# Side-chain replacements in a minibinder against a methyltransferase

The site on this Microbacteriaceae methylated-DNA--protein-cysteine methyltransferase poses a mixed chemical problem. It consists largely of loops and helices in which leucine, proline and phenylalanine lie among acidic and basic residues. A binder must cover the nonpolar groups without stranding the charges beside them. All structures and effects on binding reported here are computed by a predictive model, not measured.

Target sequence: MPPLPPEDGSDVDDLGFVRLDSPIGRIEIITRHFAVERVVVAERDLLPHDDLDERPDPLLHAARRQLTDYFSGHRRRFDLPLRMTGTIFQRSVWSALSEVGWGETTTYGRLGGAIGSPQAGRAVGGAVAANPLPLLVPCHRVLGRTGGVTGYTVGRGVETKQWLLRHEGIVYREGPVPVT

Starting binder, 66 residues: MKKYKKDKDGKYIQLINGDKAFIAVKKETDPNEYTLFSFKKIDDDPDWEFIEKKIITKEELLKILQ

Co-folded model of the target and the binder:
Amino acid sequence: MPPLPPEDGSDVDDLGFVRLDSPIGRIEIITRHFAVERVVVAERDLLPHDDLDERPDPLLHAARRQLTDYFSGHRRRFDLPLRMTGTIFQRSVWSALSEVGWGETTTYGRLGGAIGSPQAGRAVGGAVAANPLPLLVPCHRVLGRTGGVTGYTVGRGVETKQWLLRHEGIVYREGPVPVT
Amino acid sequence: MKKYKKDKDGKYIQLINGDKAFIAVKKETDPNEYTLFSFKKIDDDPDWEFIEKKIITKEELLKILQ
């Protein structure tokens, strides 16, 4: 593991994180400077700070409770301060995506239209895949034009996305590539 | 003036006052607006209980910090 040199003398001291189990795998929530900065869903049962004890703070406890309530079916939206770090284009995509509510869906094309870039579907797809805050910024609610699940970069991929869609009561096209 | 903490850019401000905690996030599009998240602290419980989220003005924020 490479050392983590502090680029700013205060950044390492302000990093907090907690972990939780969930139906989609282990999750880590990470805060910096009074906001949630990252959510990680374990792909292979590993999380970024598994070799360290948790570093909770009161916001992290609130965040963990909200996620626990979401998975138990008692919460449909999150009320947490978020830190979205990315390019101006990425942040515009993530902000528009944040408006897609529980039980609703959008497409890459419609999301592009919402940010004034209706023909930027490929670039929008890249921004959606780069989402640092899955669940809190609902990248699982973006479907293909025909309602299909075409990819997902969180947790166990398409399987995780399908679970989240079913959890939210969203009907999606079961379209496995038949021979593939 | 109550004690509060802020990040280096002043975009995120935290105030703890008694059994209440506030986080104000400055809006990028309007320098006079903040999104205020309000939480309640529970005795002997590390969890903050979310109460409400609302948009406030800078003047309203300064009154809260006073």

Each variant is built from, and compared with, the best design so far, called the incumbent. Replacements are always in the binder.

## Glu28Leu/Phe37Tyr/Lys53Phe

With Glu28Leu/Phe37Tyr/Lys53Phe, predicted binding drops sharply, and the starting design remains the incumbent. In that design, loop residue Glu28 grazes target Arg91, Phe37 on strand 4 rests against target Asp79, Leu80 and Pro81, and Lys53 on strand 5 forms a salt bridge with target Asp79. The variant has no reliable bound pose. Losing the salt bridge or adding a hydroxyl to the ring could contribute, but the three effects cannot be separated.

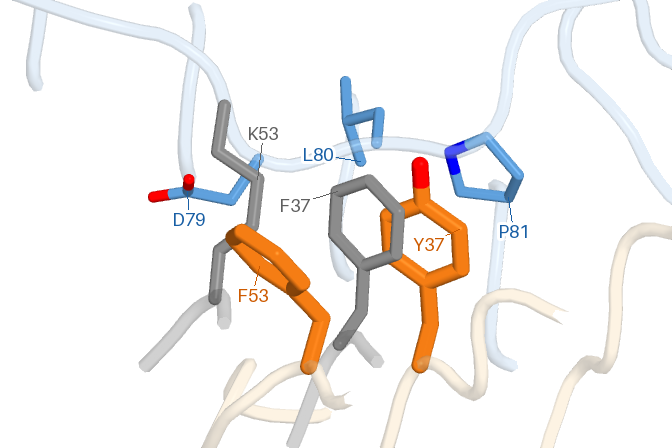
Phe37Tyr/Lys53Phe near target Asp79, Leu80 and Pro81, with old side chains in gray, new ones in orange and target residues in blue. Each close-up shows one of several predicted models, with close polar atoms joined by dashes; the text counts only contacts that most of the models share.

## Leu62Ile

Once Leu62Ile is introduced, binding is expected to stay level, and the replacement is not kept. Leu62, in the binder's helix, has no consistent target contact. The pose shifts in the variant, and Ile62 meets target Pro2, Leu4 and Pro5. These nonpolar partners suit isoleucine, yet bring no net predicted gain.

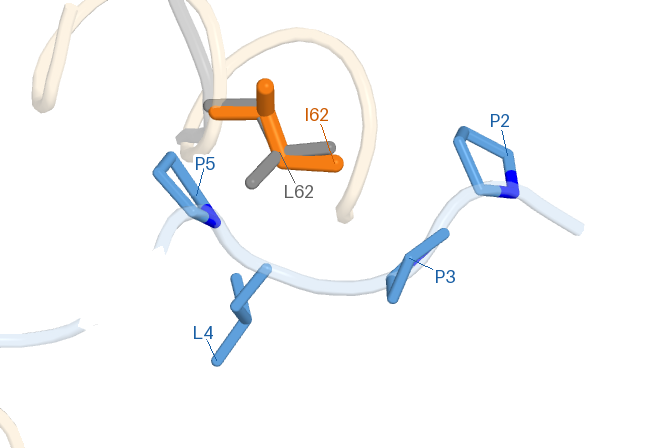
Leu62Ile beside target Pro2, Pro3, Leu4 and Pro5, with the old binder overlaid on the new pose.

## Lys6Arg/Pro46Glu

Carrying Lys6Arg/Pro46Glu, the binder is predicted to bind better and becomes the incumbent. On strand 1, Lys6 only brushes target Phe34, whereas Arg6 lies along target Leu4, Pro5 and Pro6 and hydrogen-bonds to the Pro5 backbone. In a binder loop, Glu46 trades proline's packing on target His61 for marginal contact with His61 and Pro58. Arginine, whose broad guanidinium group can both pack and donate hydrogen bonds, is the likelier source of the gain, although neither replacement is tested alone.

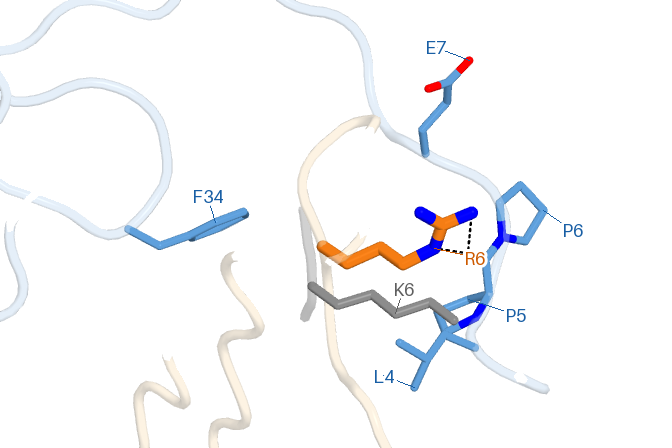
Lys6Arg with target Leu4, Pro5, Pro6, Glu7 and Phe34.

## Tyr4Phe/Lys5Glu/Arg6Tyr

The modelled interface of Tyr4Phe/Lys5Glu/Arg6Tyr is worse than the incumbent's, and the variant is dropped. All three positions lie on strand 1. Tyr4 packs against target Leu4 and Pro5, while Phe4 makes no lasting contact. Glu5 still meets target Phe34, as lysine does. Tyr6 gives up arginine's packing and backbone hydrogen bond and merely skims Phe34. A looser hold on the target's N-terminal segment plausibly explains the decline, though a new negative charge near that acidic stretch may also matter.

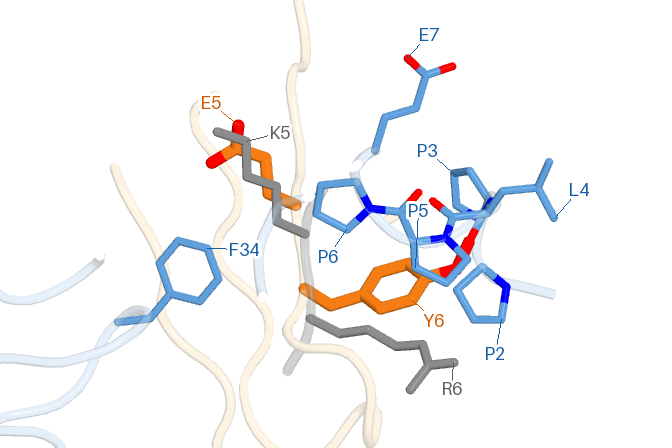
Arg6Tyr/Lys5Glu with target Pro2 through Glu7 and Phe34.

## Phe37Val

Predicted affinity is greatly diminished by Phe37Val, so the incumbent stands. The phenyl ring spans target Asp79, Leu80 and Pro81, and with valine the model finds no dependable pose. Valine is nonpolar and well suited to a strand, which suggests that what is missing is the ring's reach and flat surface.

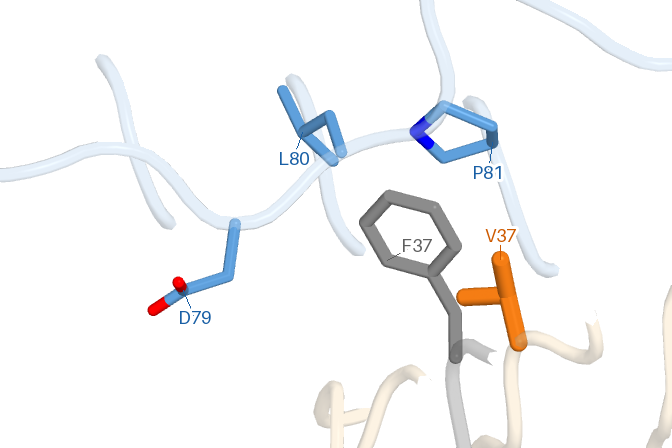
Phe37Val beside target Asp79, Leu80 and Pro81.

## Phe37Ala

The Phe37Ala variant falls far below the incumbent in predicted binding and is also rejected. A methyl group replaces the ring that covers target Asp79 to Pro81, and again no credible pose emerges. The two single replacements together indicate that this loop needs a large side chain against it.

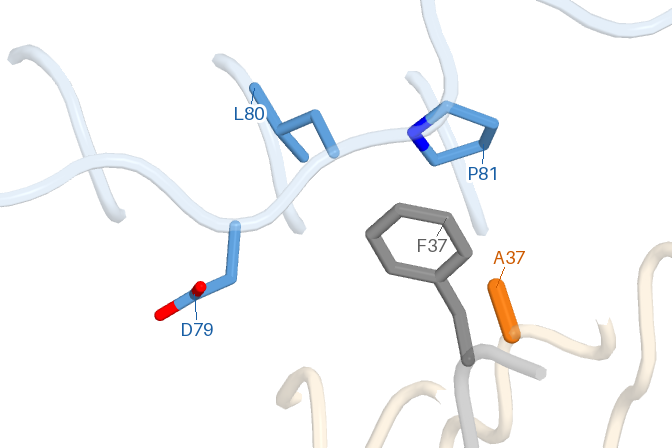
Phe37Ala beside target Asp79, Leu80 and Pro81.

## Phe50Val

With Phe50Val, binding rises in the model, giving a new incumbent. Phe50 on strand 5 presses against target Asp79, whereas Val50 only lightly touches target Ala62, Gln66, Asp79 and Leu80. Elsewhere, binder Tyr4 gains a hydrogen bond to the target Pro5 backbone, and binder Ile16 and Phe39 gain packing on target Pro58 and Leu59, respectively. Binder Glu28 loses its packing and salt bridge with target Arg91, and binder Trp48 leaves target Leu59. The smaller side chain may let the sheet settle more favorably.

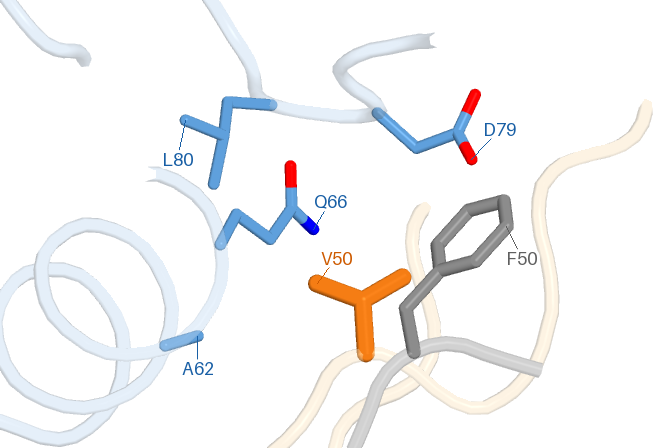
Phe50Val among target Ala62, Gln66, Asp79 and Leu80.

## Phe39Lys

Once Phe39Lys is made, binding is expected to decrease steeply, and phenylalanine stays. Phe39 on strand 4 covers target Leu59 and Ala62, while the lysine variant cannot be placed with confidence. This nonpolar helix surface probably offers nothing to offset the cost of burying a charge.

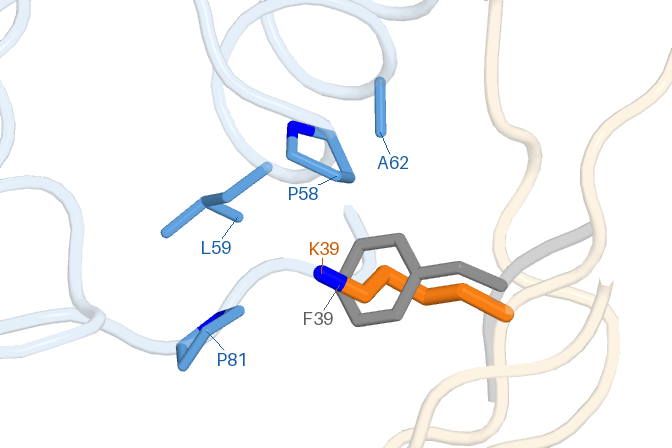
Phe39Lys near target Pro58, Leu59, Ala62 and Pro81.

## Lys58Arg

Carrying Lys58Arg, the binder is predicted to bind better, and the replacement is carried forward. In the binder's helix, Lys58 contacts target Pro3. Arg58 instead lies against target Met1 and Leu4 and hydrogen-bonds to the Pro2 backbone. Binder Tyr4 also gains a backbone-to-backbone hydrogen bond with target Asp8, and binder Leu65 reaches target Pro5. Because the charge is unchanged, the benefit likely comes from the guanidinium group's shape and hydrogen bonding. Proline-rich segments offer backbone carbonyls but few donors of their own.

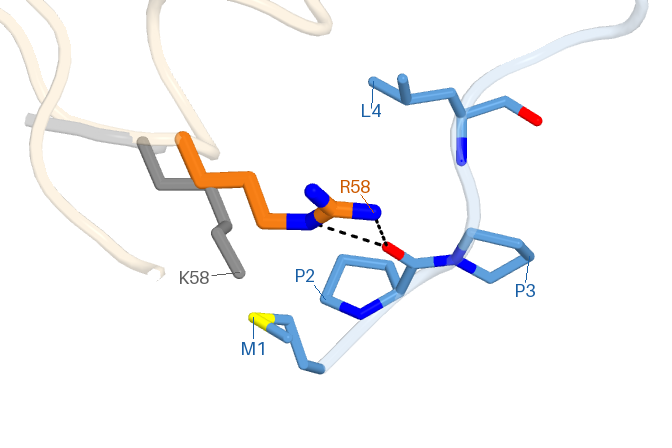
Lys58Arg with target Met1, Pro2, Pro3 and Leu4.

## Ile23Asn

The computed interface for Ile23Asn is poorer than the incumbent's, and the variant is set aside. Ile23 on strand 3 sits against target Leu59 and Pro81. Asn23 keeps Pro81 and hydrogen-bonds to the target Phe34 backbone, but loses Leu59. Among other changes, binder Gln14 gains a hydrogen bond to target Asp57, while binder Tyr4 and Tyr12 lose theirs to the backbones of target Asp8 and Leu82. In this background, the new polar contacts apparently do not repay the losses.

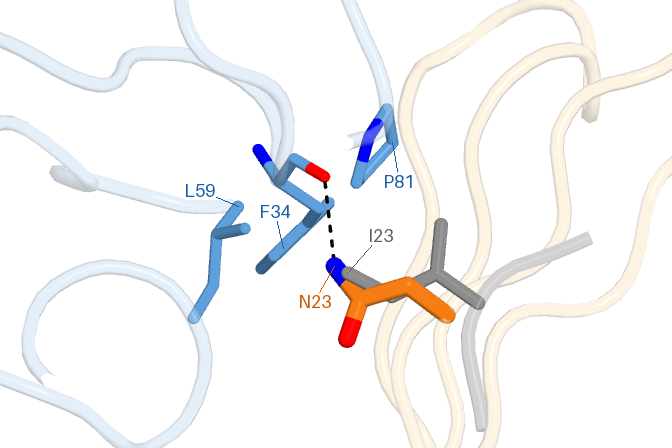
Ile23Asn among target Phe34, Leu59 and Pro81.

## Leu62Ile

Predicted affinity is about unchanged when Leu62Ile is made in the present incumbent, and leucine stays. Leu62 now contacts target Pro2 and Leu4, and isoleucine adds Pro5. Either aliphatic isomer appears adequate here.

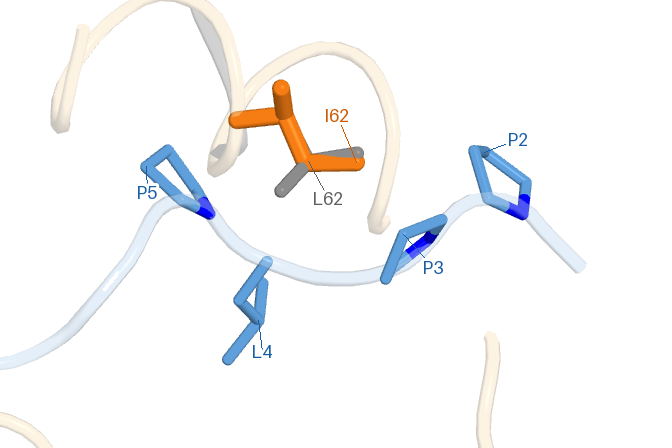
Leu62Ile beside target Pro2, Pro3, Leu4 and Pro5.

## Pro31Lys/Phe37Tyr/Leu65Tyr

The Pro31Lys/Phe37Tyr/Leu65Tyr variant underperforms the incumbent in the model and is not kept. Lys31, in a binder loop, loses proline's contact with target Met1. Tyr37 preserves the packing on target Asp79 to Pro81 and adds a hydrogen bond to the Leu80 backbone, while helix residue Tyr65 meets target Pro5 as leucine does. Tyrosine can therefore fit at position 37, so it need not be what cost the first variant its pose. The lost Met1 contact may matter here, but no replacement is isolated.

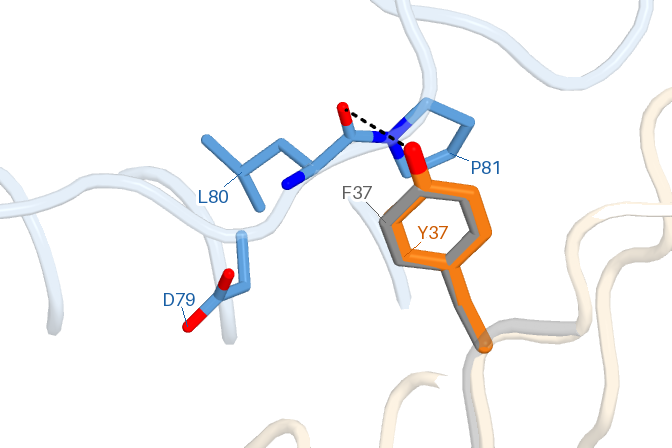
Phe37Tyr beside target Asp79, Leu80 and Pro81.

## Gln66Asn

With Gln66Asn, predicted binding holds steady, and the incumbent is unchanged. Glutamine at the binder's C-terminus has no stable target contact, and the shorter asparagine just grazes target Pro5. The position seems peripheral.

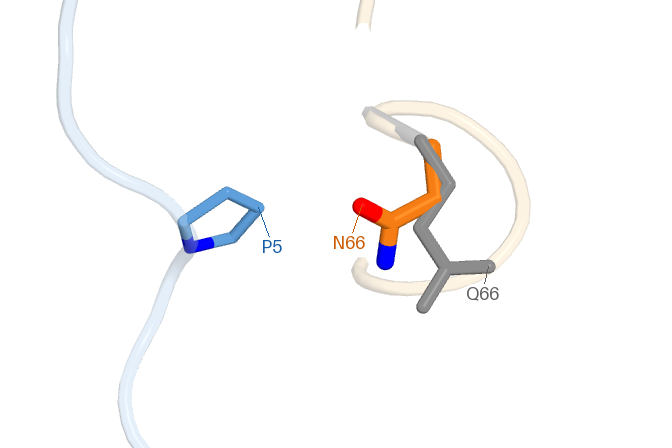
Gln66Asn near target Pro5.

## Asp7His

Once Asp7His is introduced, binding is expected to fall markedly, so aspartate is retained. Asp7, in a binder loop, packs against target His33 and forms a salt bridge with target Arg83. His7 keeps the packing and hydrogen-bonds to His33, but loses the bridge, which binder Asp9 takes up. Binder Tyr4 exchanges its backbone pairing with target Asp8 for a hydrogen bond to the Pro6 backbone, and binder Leu65 leaves target Pro5. The loss of a small acidic residue may unsettle the neighboring contacts, although these changes do not fully explain so large a drop.

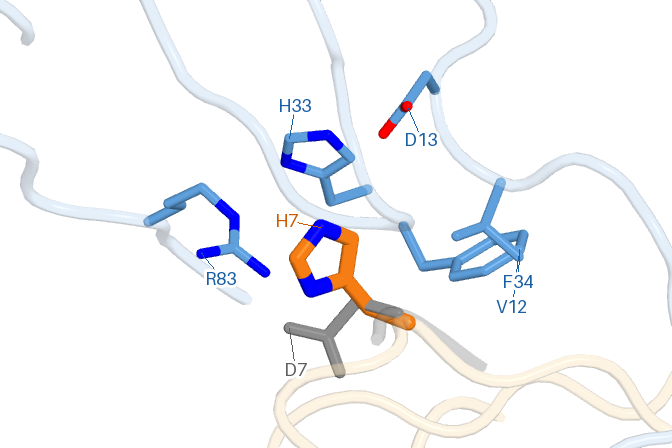
Asp7His with target Val12, Asp13, His33, Phe34 and Arg83.

## Ile23Asn/Phe39Leu/Glu46Arg

Carrying Ile23Asn/Phe39Leu/Glu46Arg, the binder is predicted to bind better and becomes the incumbent. Asn23 again hydrogen-bonds to the target Phe34 backbone, this time keeping both Leu59 and Pro81. Leu39 contacts only target Pro58, where phenylalanine also covers Leu59 and Ala62. Arg46 preserves a backbone hydrogen bond to target His61 and adds packing against it. Elsewhere, binder Arg6 trades its salt bridge with target Glu7 for a backbone hydrogen bond and gains packing on target Leu4.

Since Ile23Asn alone is unfavorable, its companions either outweigh it or change its surroundings. The smaller leucine might let Asn23 stay against target Leu59, but individual credit cannot be assigned.

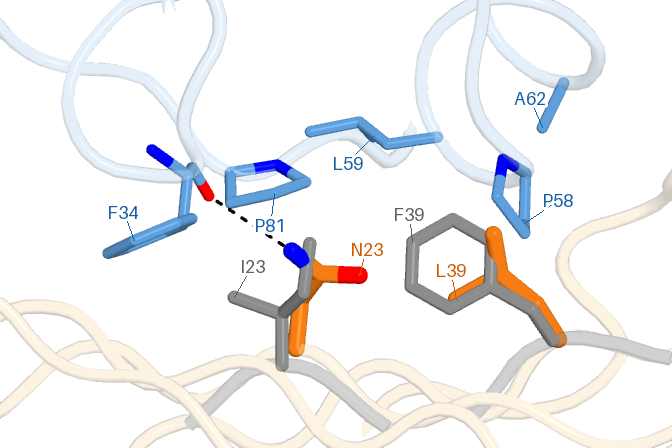
Ile23Asn/Phe39Leu with target Phe34, Pro58, Leu59, Ala62 and Pro81.

## Lys5Arg/Asp43Pro

The modelled interface of Lys5Arg/Asp43Pro is about equal to the incumbent's, and neither replacement is kept. Arg5 maintains lysine's contact with target Phe34 and adds a salt bridge to target Glu7. Loop position 43 has no regular target contact as either residue. Nearby, binder Ile42 gains packing on target Arg65, but binder Glu49 loses its salt bridge there, and binder Asp45 and Arg46 lose a hydrogen bond and packing, respectively, with target His61. Gains and losses may simply cancel.

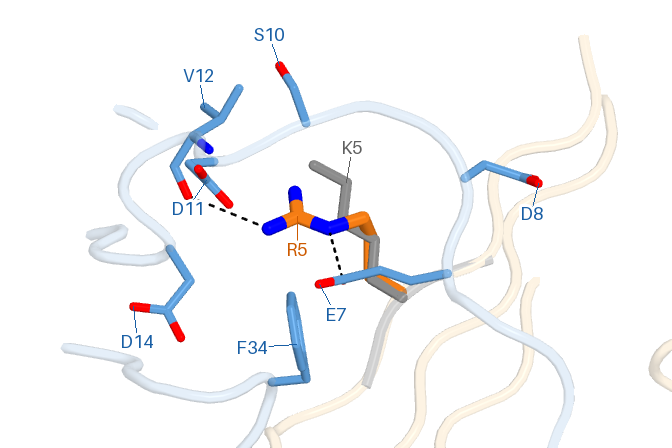
Lys5Arg with target Glu7, Asp8, Ser10, Asp11, Val12, Asp14 and Phe34.

## The final design

The best design overall is the Ile23Asn/Phe39Leu/Glu46Arg variant, which differs from the start by Lys6Arg/Ile23Asn/Phe39Leu/Pro46Arg/Phe50Val/Lys58Arg. It is predicted to bind far better than the starting binder, with a confidently modelled interface.

Final binder: MKKYKRDKDGKYIQLINGDKAFNAVKKETDPNEYTLFSLKKIDDDRDWEVIEKKIITREELLKILQ

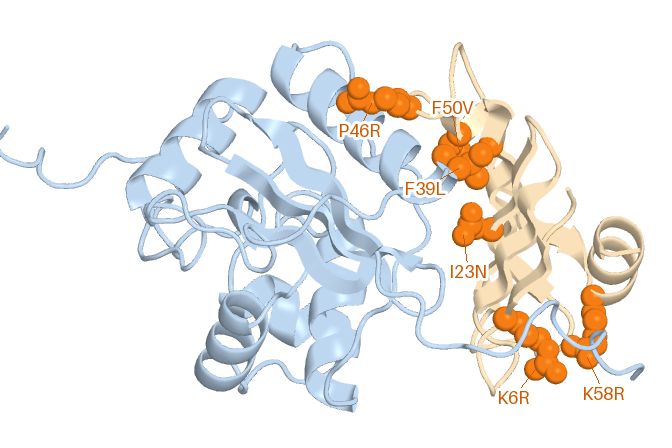
The final complex, with the target in pale blue, the binder in pale orange and side chains that differ from the start as orange spheres.

## What the target asks of a binder

The predictions favor a large aromatic side chain at binder position 37, against target Asp79 to Pro81, with phenylalanine the best supported. They favor a nonpolar residue at 39, facing the target helix around Pro58, and valine over phenylalanine at 50. Along the target's N-terminal segment they favor arginine at 58 and probably at 6, accompanied by Tyr4 and an aliphatic residue at 62. Aspartate is preferred to histidine at 7, beside target His33, even though its salt bridge to target Arg83 is absent from the final model.

The final interface also pairs binder Asp47 and Glu49 with target Arg65, and binder Lys53 with target Asp79, though none is tested alone. Asparagine at 23 is supported only together with Leu39 and Arg46. The predictions argue most strongly against a small side chain at 37, lysine at 39 and histidine at 7, and they show that an added hydrogen bond or salt bridge does not by itself ensure a better design.